User: A tryptophan sits on one strand of Rcp1, a bacterial response regulator, at the site this nanobody is designed against. Here are the sequences.

Target: MSTGMIPHAPHILLVEDNPADMRLTLEALKEGNVRCNLHWVKDGVEALDYLYRRNGFEHSVRPDLILLDLNLPRLDGREVLADIKAHLQLRRIPTVILSTSKEEEDILRCYDLHANCYITKDPLNFESFLEVIRAIDRFWLSLVTLPRRAGEQ

Starting nanobody: QVQLQESGGGLVQAGGSLRLSCAVSGSEYIILDADWYRQAPGKQRELVASLKDDGTTTYADSVKGRFTITRDNAKNTVYLQMNSLKPEDTAVYYCHAELRPKSRRDTMTMYWGQGTQVTVSS

Computed backbone of the complex, before any changes:
Amino acid sequence: MSTGMIPHAPHILLVEDNPADMRLTLEALKEGNVRCNLHWVKDGVEALDYLYRRNGFEHSVRPDLILLDLNLPRLDGREVLADIKAHLQLRRIPTVILSTSKEEEDILRCYDLHANCYITKDPLNFESFLEVIRAIDRFWLSLVTLPRRAGEQ
Amino acid sequence: QVQLQESGGGLVQAGGSLRLSCAVSGSEYIILDADWYRQAPGKQRELVASLKDDGTTTYADSVKGRFTITRDNAKNTVYLQMNSLKPEDTAVYYCHAELRPKSRRDTMTMYWGQGTQVTVSS
Repeated sequence: MSTGMIPHAPHILLVEDNPADMRLTLEALKEGNVRCNLHWVKDGVEALDYLYRRNGFEHSVRPDLILLDLNLPRLDGREVLADIKAHLQLRRIPTVILSTSKEEEDILRCYDLHANCYITKDPLNFESFLEVIRAIDRFWLSLVTLPRRAGEQ
Repeated sequence: QVQLQESGGGLVQAGGSLRLSCAVSGSEYIILDADWYRQAPGKQRELVASLKDDGTTTYADSVKGRFTITRDNAKNTVYLQMNSLKPEDTAVYYCHAELRPKSRRDTMTMYWGQGTQVTVSS
């Protein structure tokens, strides 16, 4: 259950190339009663354009949390992660990897690139995915103190 | 900066009516799907009404026949018409809308409004 400690709903950037998986994430957020503002982009190039406020994203809202899929077209999720975490301001945004890969090498690489969290998603089970979404809500959106976003305007 | 703003709440006698509005700021976004939620003191937030971009509507059993969700594309605004109000309808009502940038068709944003208080007295 969300405690609602933020005066306004937190902003989440979802980077996910599969529209069906994006809709599943949205359904899980609604079903889990998660109060957040969701911003979806379909690939790694758009993710960086969103974060750098360019190429049609000039008015984007800086997210409080990034949910990042690894396997993205044009610019891979690992490349996006590396770019974000090399940037002095953007590296402060918690970045959670959502991936179907359980390969140790994939997990180690993401943490080496300074991912804040790596969560293995199960594409075949909505209920387990819903539990992941509820855990993200309880931990990242309710328990933790997030970096101050408003000063970024 | 994008904002959703609810309006139209207030104090009303049982049996009365109110119309809530949910408008998106600026001209850069259009509303696709929209939902109304409510949260009464001490209760969990519940879905009240949904309007999909294709016009499909759904309602919680507790409000069917009394509440109607509609949309005015020209004003980029979603409404919740609430008739035959009961004290049990007392809650903060929140708009939750899927917004698509006019300039980009393959992305979207979901936003919550700040809420508007509805109080129904006997």

How do they meet?

Model: Every structure and binding effect here is inferred by computation, not observed. The binder's CDR3 runs along the target strand bearing that tryptophan, Trp40, pairing backbones with it and Leu38. Numbering is sequential along each chain, not an antibody scheme. Mutations are always in the binder, and each candidate is compared with the parent, the best design so far.

User: What about tyrosine in place of Asp106, which forms a salt bridge with target Lys42 and lies near target Glu46?

Model: Predicted binding is weaker. Tyrosine lies against Lys42 without pairing charges, and its bulk may suit this polar spot poorly.

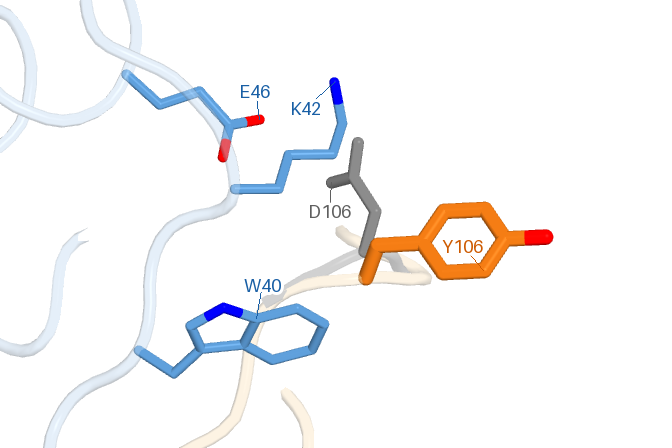
Tyrosine in place of Asp106 near Lys42 and Glu46, with the old side chain gray, the new orange and target residues blue. Here and below, any dashes link polar atoms that lie close in one sampled model; some don't hold up in repeat predictions, and the text doesn't count them.

User: And tyrosine in place of Thr107, with asparagine in place of Tyr111? The threonine touches target Phe57 and hydrogen-bonds to Trp40's backbone; Tyr111 rests on target His11, Asn37 and His39.

Model: Predicted binding is about the same, so the parent stays. Tyr107 spreads across target His39, Trp40, Val41, Tyr50 and Phe57, while Asn111 keeps only Asn37. Gain and loss may cancel.

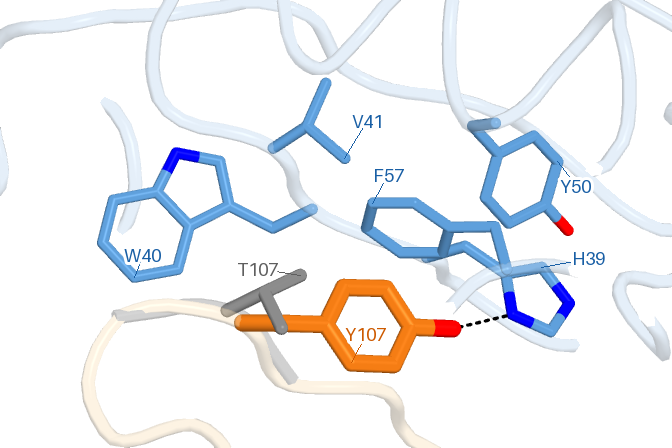
Tyrosine in place of Thr107, with target His39, Tyr50 and Phe57.

User: Glu98 and Arg104 form salt bridges with target Arg23 and Glu46, respectively. Suppose we put leucine in place of Glu98 and histidine in place of Arg104?

Model: That is predicted to impair binding greatly, and no reliable binding arrangement emerges. Removing both charge pairs is a plausible cause, though their shares are unknown.

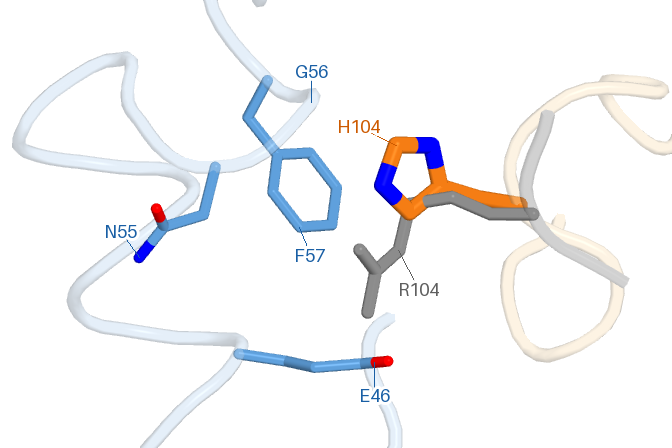
Histidine in place of Arg104, with target Glu46 and Phe57.

User: How about glutamate in place of Asp35, which pairs with target Lys30, and alanine in place of Met110, which touches target Leu26 and Leu38?

Model: Predicted binding is much stronger, and this becomes the parent. Glu35 keeps the salt bridge, Ala110 retains Leu26 and the backbone bond to Leu38, and binder Glu98 now touches Leu26. Longer reach at 35 or less crowding at 110 could be responsible.

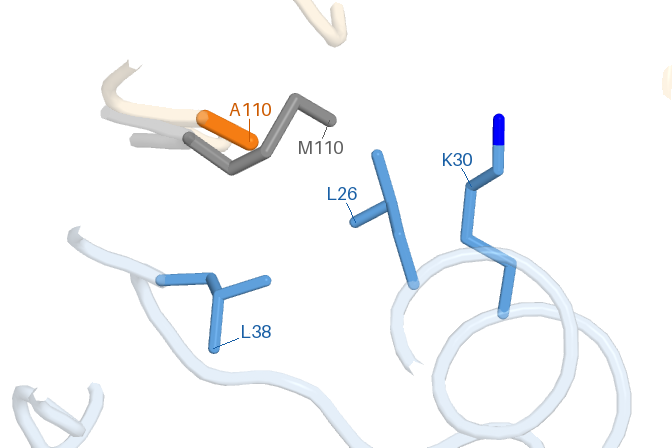
Alanine in place of Met110, with target Leu26, Lys30 and Leu38.

User: In this parent, Arg104 has no steady target contact. What does tyrosine in place of Arg104 do?

Model: It is expected to hurt. The ring only grazes target Asn55. Arginine's charge may be useful near target Glu46 and Asp49 even without a fixed partner.

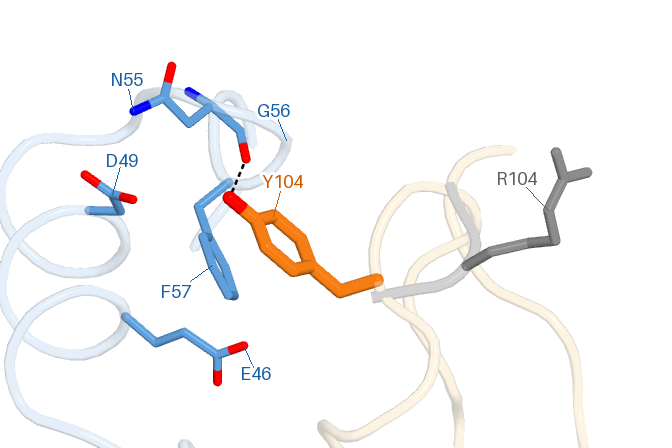
Tyrosine in place of Arg104, with target Glu46, Asp49 and Asn55.

User: And isoleucine in place of Ala110, which touches target Leu26 and pairs backbones with Leu38?

Model: Predicted binding weakens, although isoleucine keeps those contacts and also packs against Leu38. A branched side chain may crowd the paired backbones, so more contact need not mean a better fit.

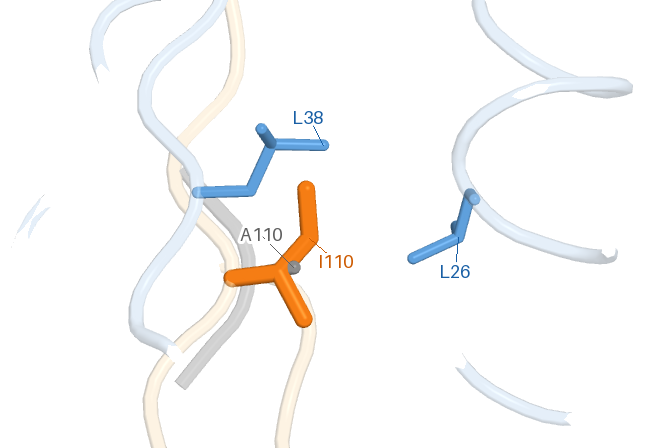
Isoleucine in place of Ala110, with target Leu26 and Leu38.

User: Consider asparagine in place of Thr109 and glutamine in place of Tyr111. Thr109 touches and hydrogen-bonds to target His39; Tyr111 covers His11, Asn37 and His39.

Model: The pair is predicted to impair binding. Asn109 keeps the hydrogen bond but not the packing, and Gln111 reaches only Asn37. Less cover over the target histidines probably contributes.

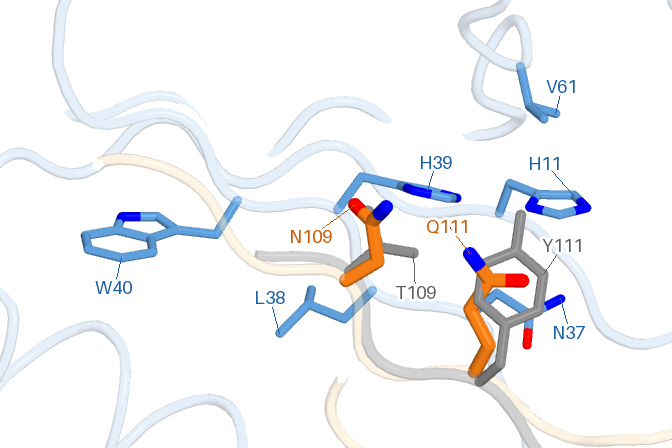
Asparagine in place of Thr109 and glutamine in place of Tyr111, with target His11, Asn37 and His39.

User: What about tyrosine in place of Arg105, serine in place of Asp106 and arginine in place of Ala110? Arg105 has no steady partner, Asp106 touches target Lys42, and Ala110 touches target Leu26.

Model: Predicted binding is far weaker, and the complex cannot be modelled with confidence. A long, positive side chain near target Leu26 and Lys30 is a suspect, but it is not tested alone.

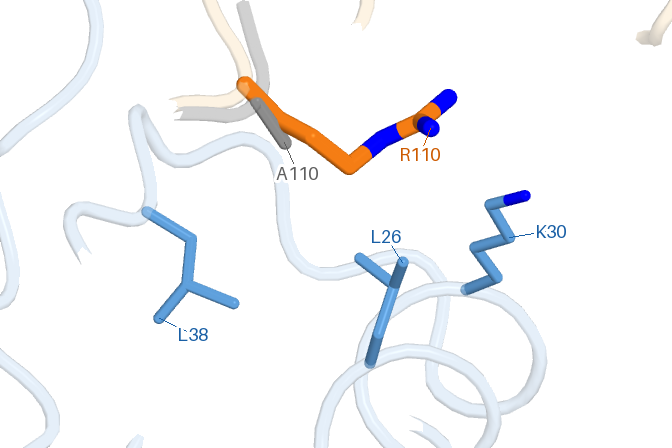
Arginine in place of Ala110, with target Leu26, Lys30 and Leu38.

User: And just glutamine in place of Asp106, beside target Lys42?

Model: Predicted binding is essentially unchanged, and the parent stays. Glutamine only brushes Lys42, suggesting that this contact contributes little.

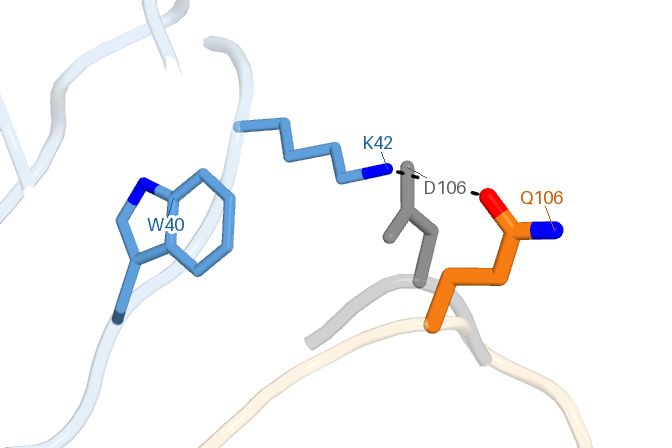
Glutamine in place of Asp106, with target Trp40 and Lys42.

User: What happens with tyrosine in place of Thr109, which touches and hydrogen-bonds to target His39?

Model: It is predicted to improve binding and is carried forward. The ring packs against His39, binder Tyr111 now hydrogen-bonds to that histidine, and binder Met108 gains contact with target Trp40. Broader packing along the strand likely explains the gain.

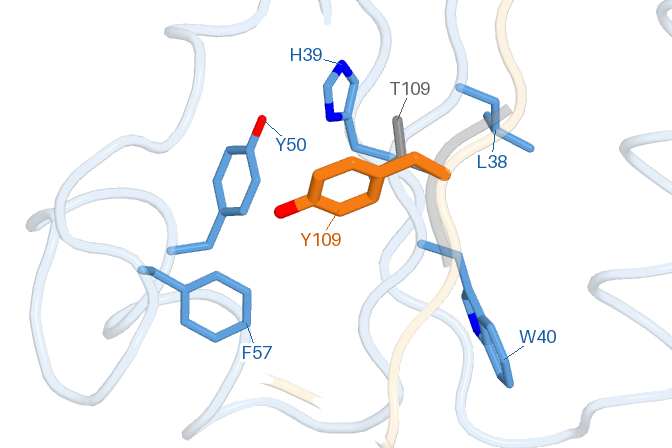
Tyrosine in place of Thr109, with target His39, Trp40 and Tyr50.

User: Take asparagine in place of Asp53, alanine in place of Ser103 and proline in place of Arg105. Of these, only Ser103 has a steady contact, a hydrogen bond to target Gly56's backbone.

Model: Predicted binding is stronger, making this the new parent. Ala103 rests on Gly56, while Asn53 and Pro105 have no steady partners. Binder Arg104 gains a salt bridge with target Asp49, and binder Gln44 a hydrogen bond with target Asn33. Proline may steady the loop, but no single mutation can be credited.

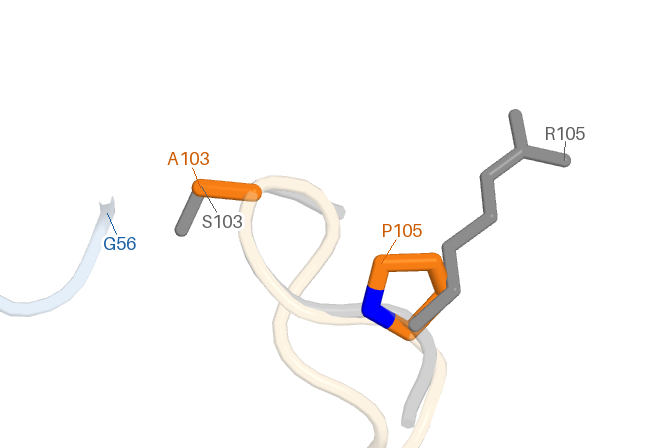
Alanine in place of Ser103 and proline in place of Arg105, with target Gly56.

User: How about serine in place of Glu28, which grazes target His59, and leucine in place of Tyr109, now against target His39 and Tyr50?

Model: Together they are expected to hurt. Ser28 has no steady contact, and Leu109 keeps His39 but loses Tyr50, perhaps because it lacks the ring's reach.

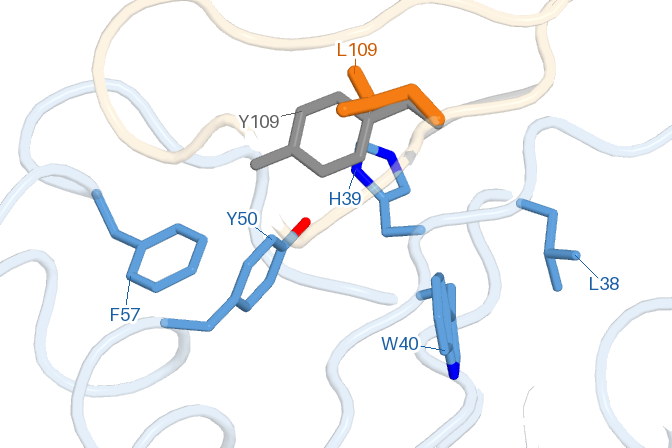
Leucine in place of Tyr109, with target His39 and Tyr50.

User: And histidine in place of Glu28, at the edge of target His59, with aspartate in place of His96, which lies against target Lys30?

Model: Predicted binding is weaker, even though His28 packs against His59 and Asp96 pairs with Lys30. Contacts lost elsewhere, including binder Arg104's bridge to target Asp49, may outweigh those gains.

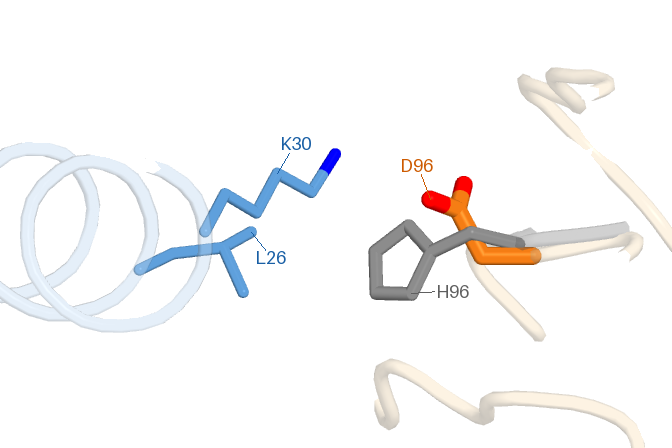
Aspartate in place of His96, with target Leu26 and Lys30.

User: Suppose we put aspartate in place of Glu98, isoleucine in place of Thr107 and glutamine in place of Tyr109? On the target, Glu98 meets Arg23 and Leu26, Thr107 meets Phe57 and Trp40's backbone, and Tyr109 meets His39 and Tyr50.

Model: This is predicted to impair binding severely. Asp98 pairs with Arg23 and Lys30 but leaves Leu26, Ile107 loses the hydrogen bond to Trp40, and Gln109 misses Tyr50. The losses probably add up.

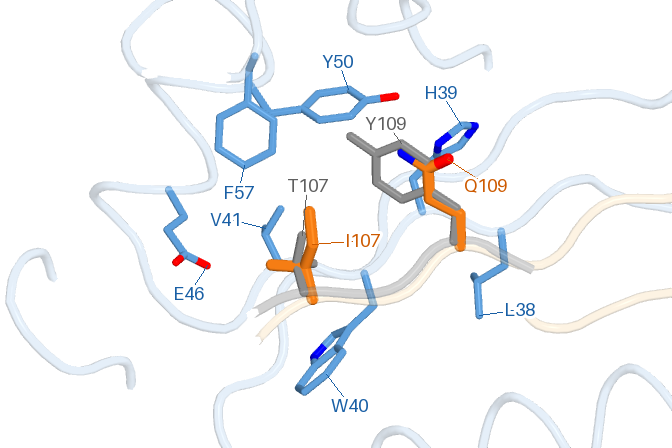
Isoleucine in place of Thr107 and glutamine in place of Tyr109, with target His39, Trp40, Tyr50 and Phe57.

User: What of serine in place of Asp106, which in this parent forms a salt bridge with target Lys42?

Model: It is expected to make little difference, so the parent stays. Serine hydrogen-bonds to target Glu46 instead. Trading the bridge for that bond, while removing repulsion between two acids, may roughly balance.

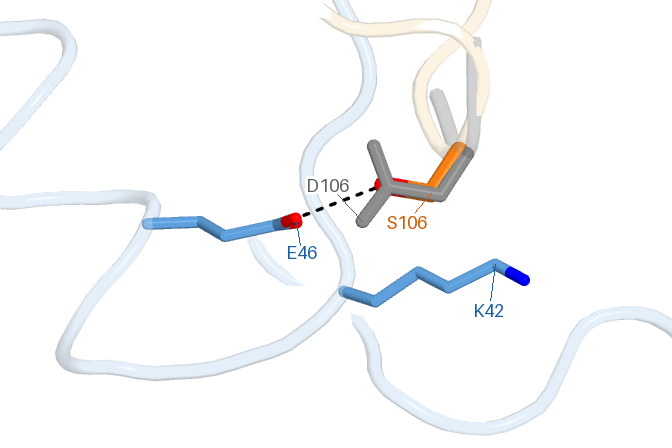
Serine in place of Asp106, with target Lys42 and Glu46.

User: Consider valine in place of Arg104, lysine in place of Tyr109 and isoleucine in place of Tyr111. Arg104 pairs with target Glu46 and Asp49 and touches the Asn55 to Phe57 loop; the tyrosines cover target His11, Asn37, His39 and Tyr50.

Model: Predicted binding is much weaker. Val104 touches Gly56 and Phe57 but cannot form salt bridges, Lys109 keeps only His39, and Ile111 only Asn37. Losing charge pairs and aromatic packing together is the likely cause.

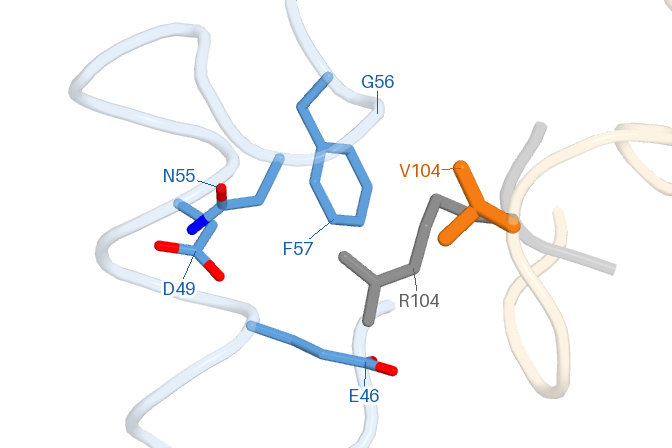
Valine in place of Arg104, with target Glu46, Asp49 and Phe57.

User: And leucine in place of Thr107, which touches target Phe57 and hydrogen-bonds to Trp40's backbone?

Model: That is expected to hurt. Leucine touches target Val41 and Phe57 but has no hydroxyl for the hydrogen bond. Binder Ala103 and Arg104 also lose contacts, suggesting that threonine helps position the loop.

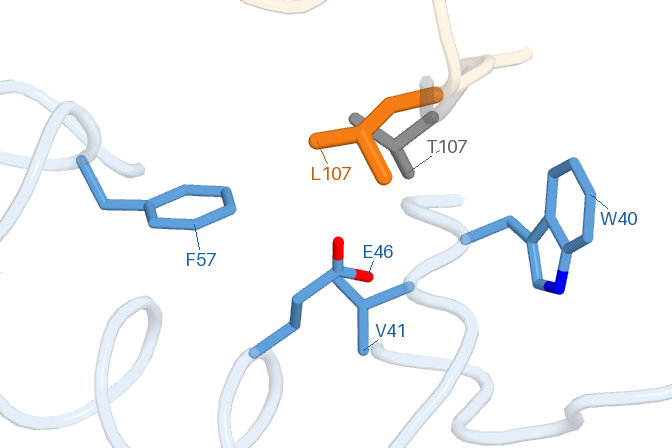
Leucine in place of Thr107, with target Trp40, Val41 and Phe57.

User: What about glutamate in place of Asp106, paired with target Lys42, and arginine in place of Tyr111, which covers target His11, Asn37 and His39?

Model: Predicted binding is far weaker. Glu106 loses the salt bridge yet stays near target Glu46. Arg111 keeps Asn37 and hydrogen-bonds to target Leu38's backbone but leaves both histidines. Since 106 tolerates glutamine and serine, the lost ring is the likelier cause, though unproven.

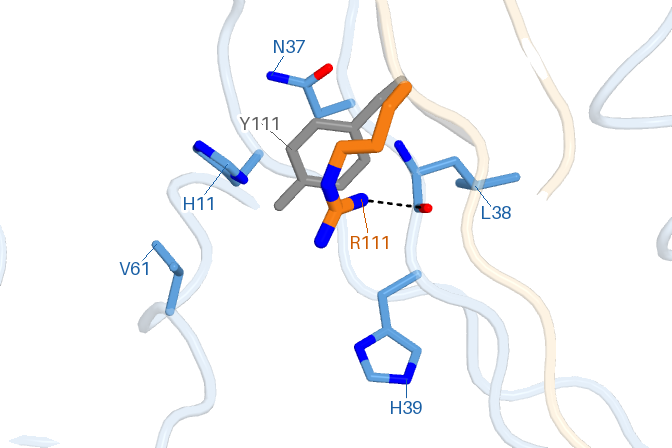
Arginine in place of Tyr111, with target His11, Asn37, Leu38 and His39.

User: Which design is best overall?

Model: The one carrying Glu35, Asn53, Ala103, Pro105, Tyr109 and Ala110. Its predicted binding is much stronger than the starting nanobody's, and its interface is modelled with confidence.

Final nanobody: QVQLQESGGGLVQAGGSLRLSCAVSGSEYIILDAEWYRQAPGKQRELVASLKNDGTTTYADSVKGRFTITRDNAKNTVYLQMNSLKPEDTAVYYCHAELRPKARPDTMYAYWGQGTQVTVSS

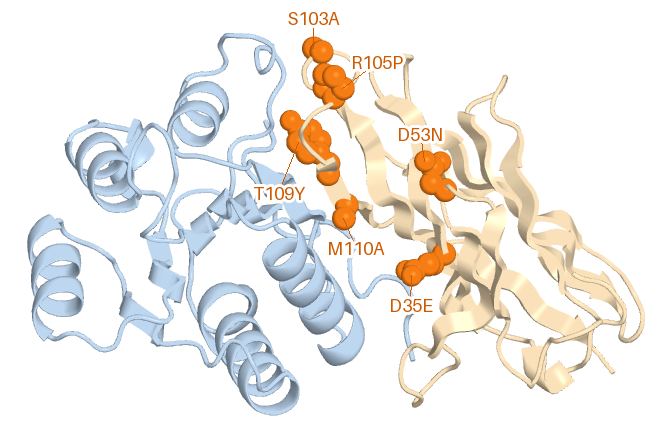
The final complex, with the target pale blue, the binder pale orange and side chains that differ from the start as orange spheres.

User: So what does this target want from a binder?

Model: The predictions favor a CDR3 that pairs backbones with target Leu38 and Trp40 through binder positions 110 and 108. Along it, they favor threonine's hydroxyl at 107, a small side chain at 110, and tyrosines at 109 and 111 around target His39, though 111 is never mutated alone. Binder Met108 and Trp112 add packing but are untested.

Around that strand, the preferred design matches charges: binder Glu35 with target Lys30, Glu98 with target Arg23, and Arg104 with target Glu46 and Asp49. Position 106 accepts aspartate, glutamine or serine.

The predictions argue against tyrosine at 104 or 106, leucine at 107, isoleucine at 110, and combinations that remove the Tyr109 ring or several anchors at once. An added salt bridge or hydrophobic contact is not by itself expected to help.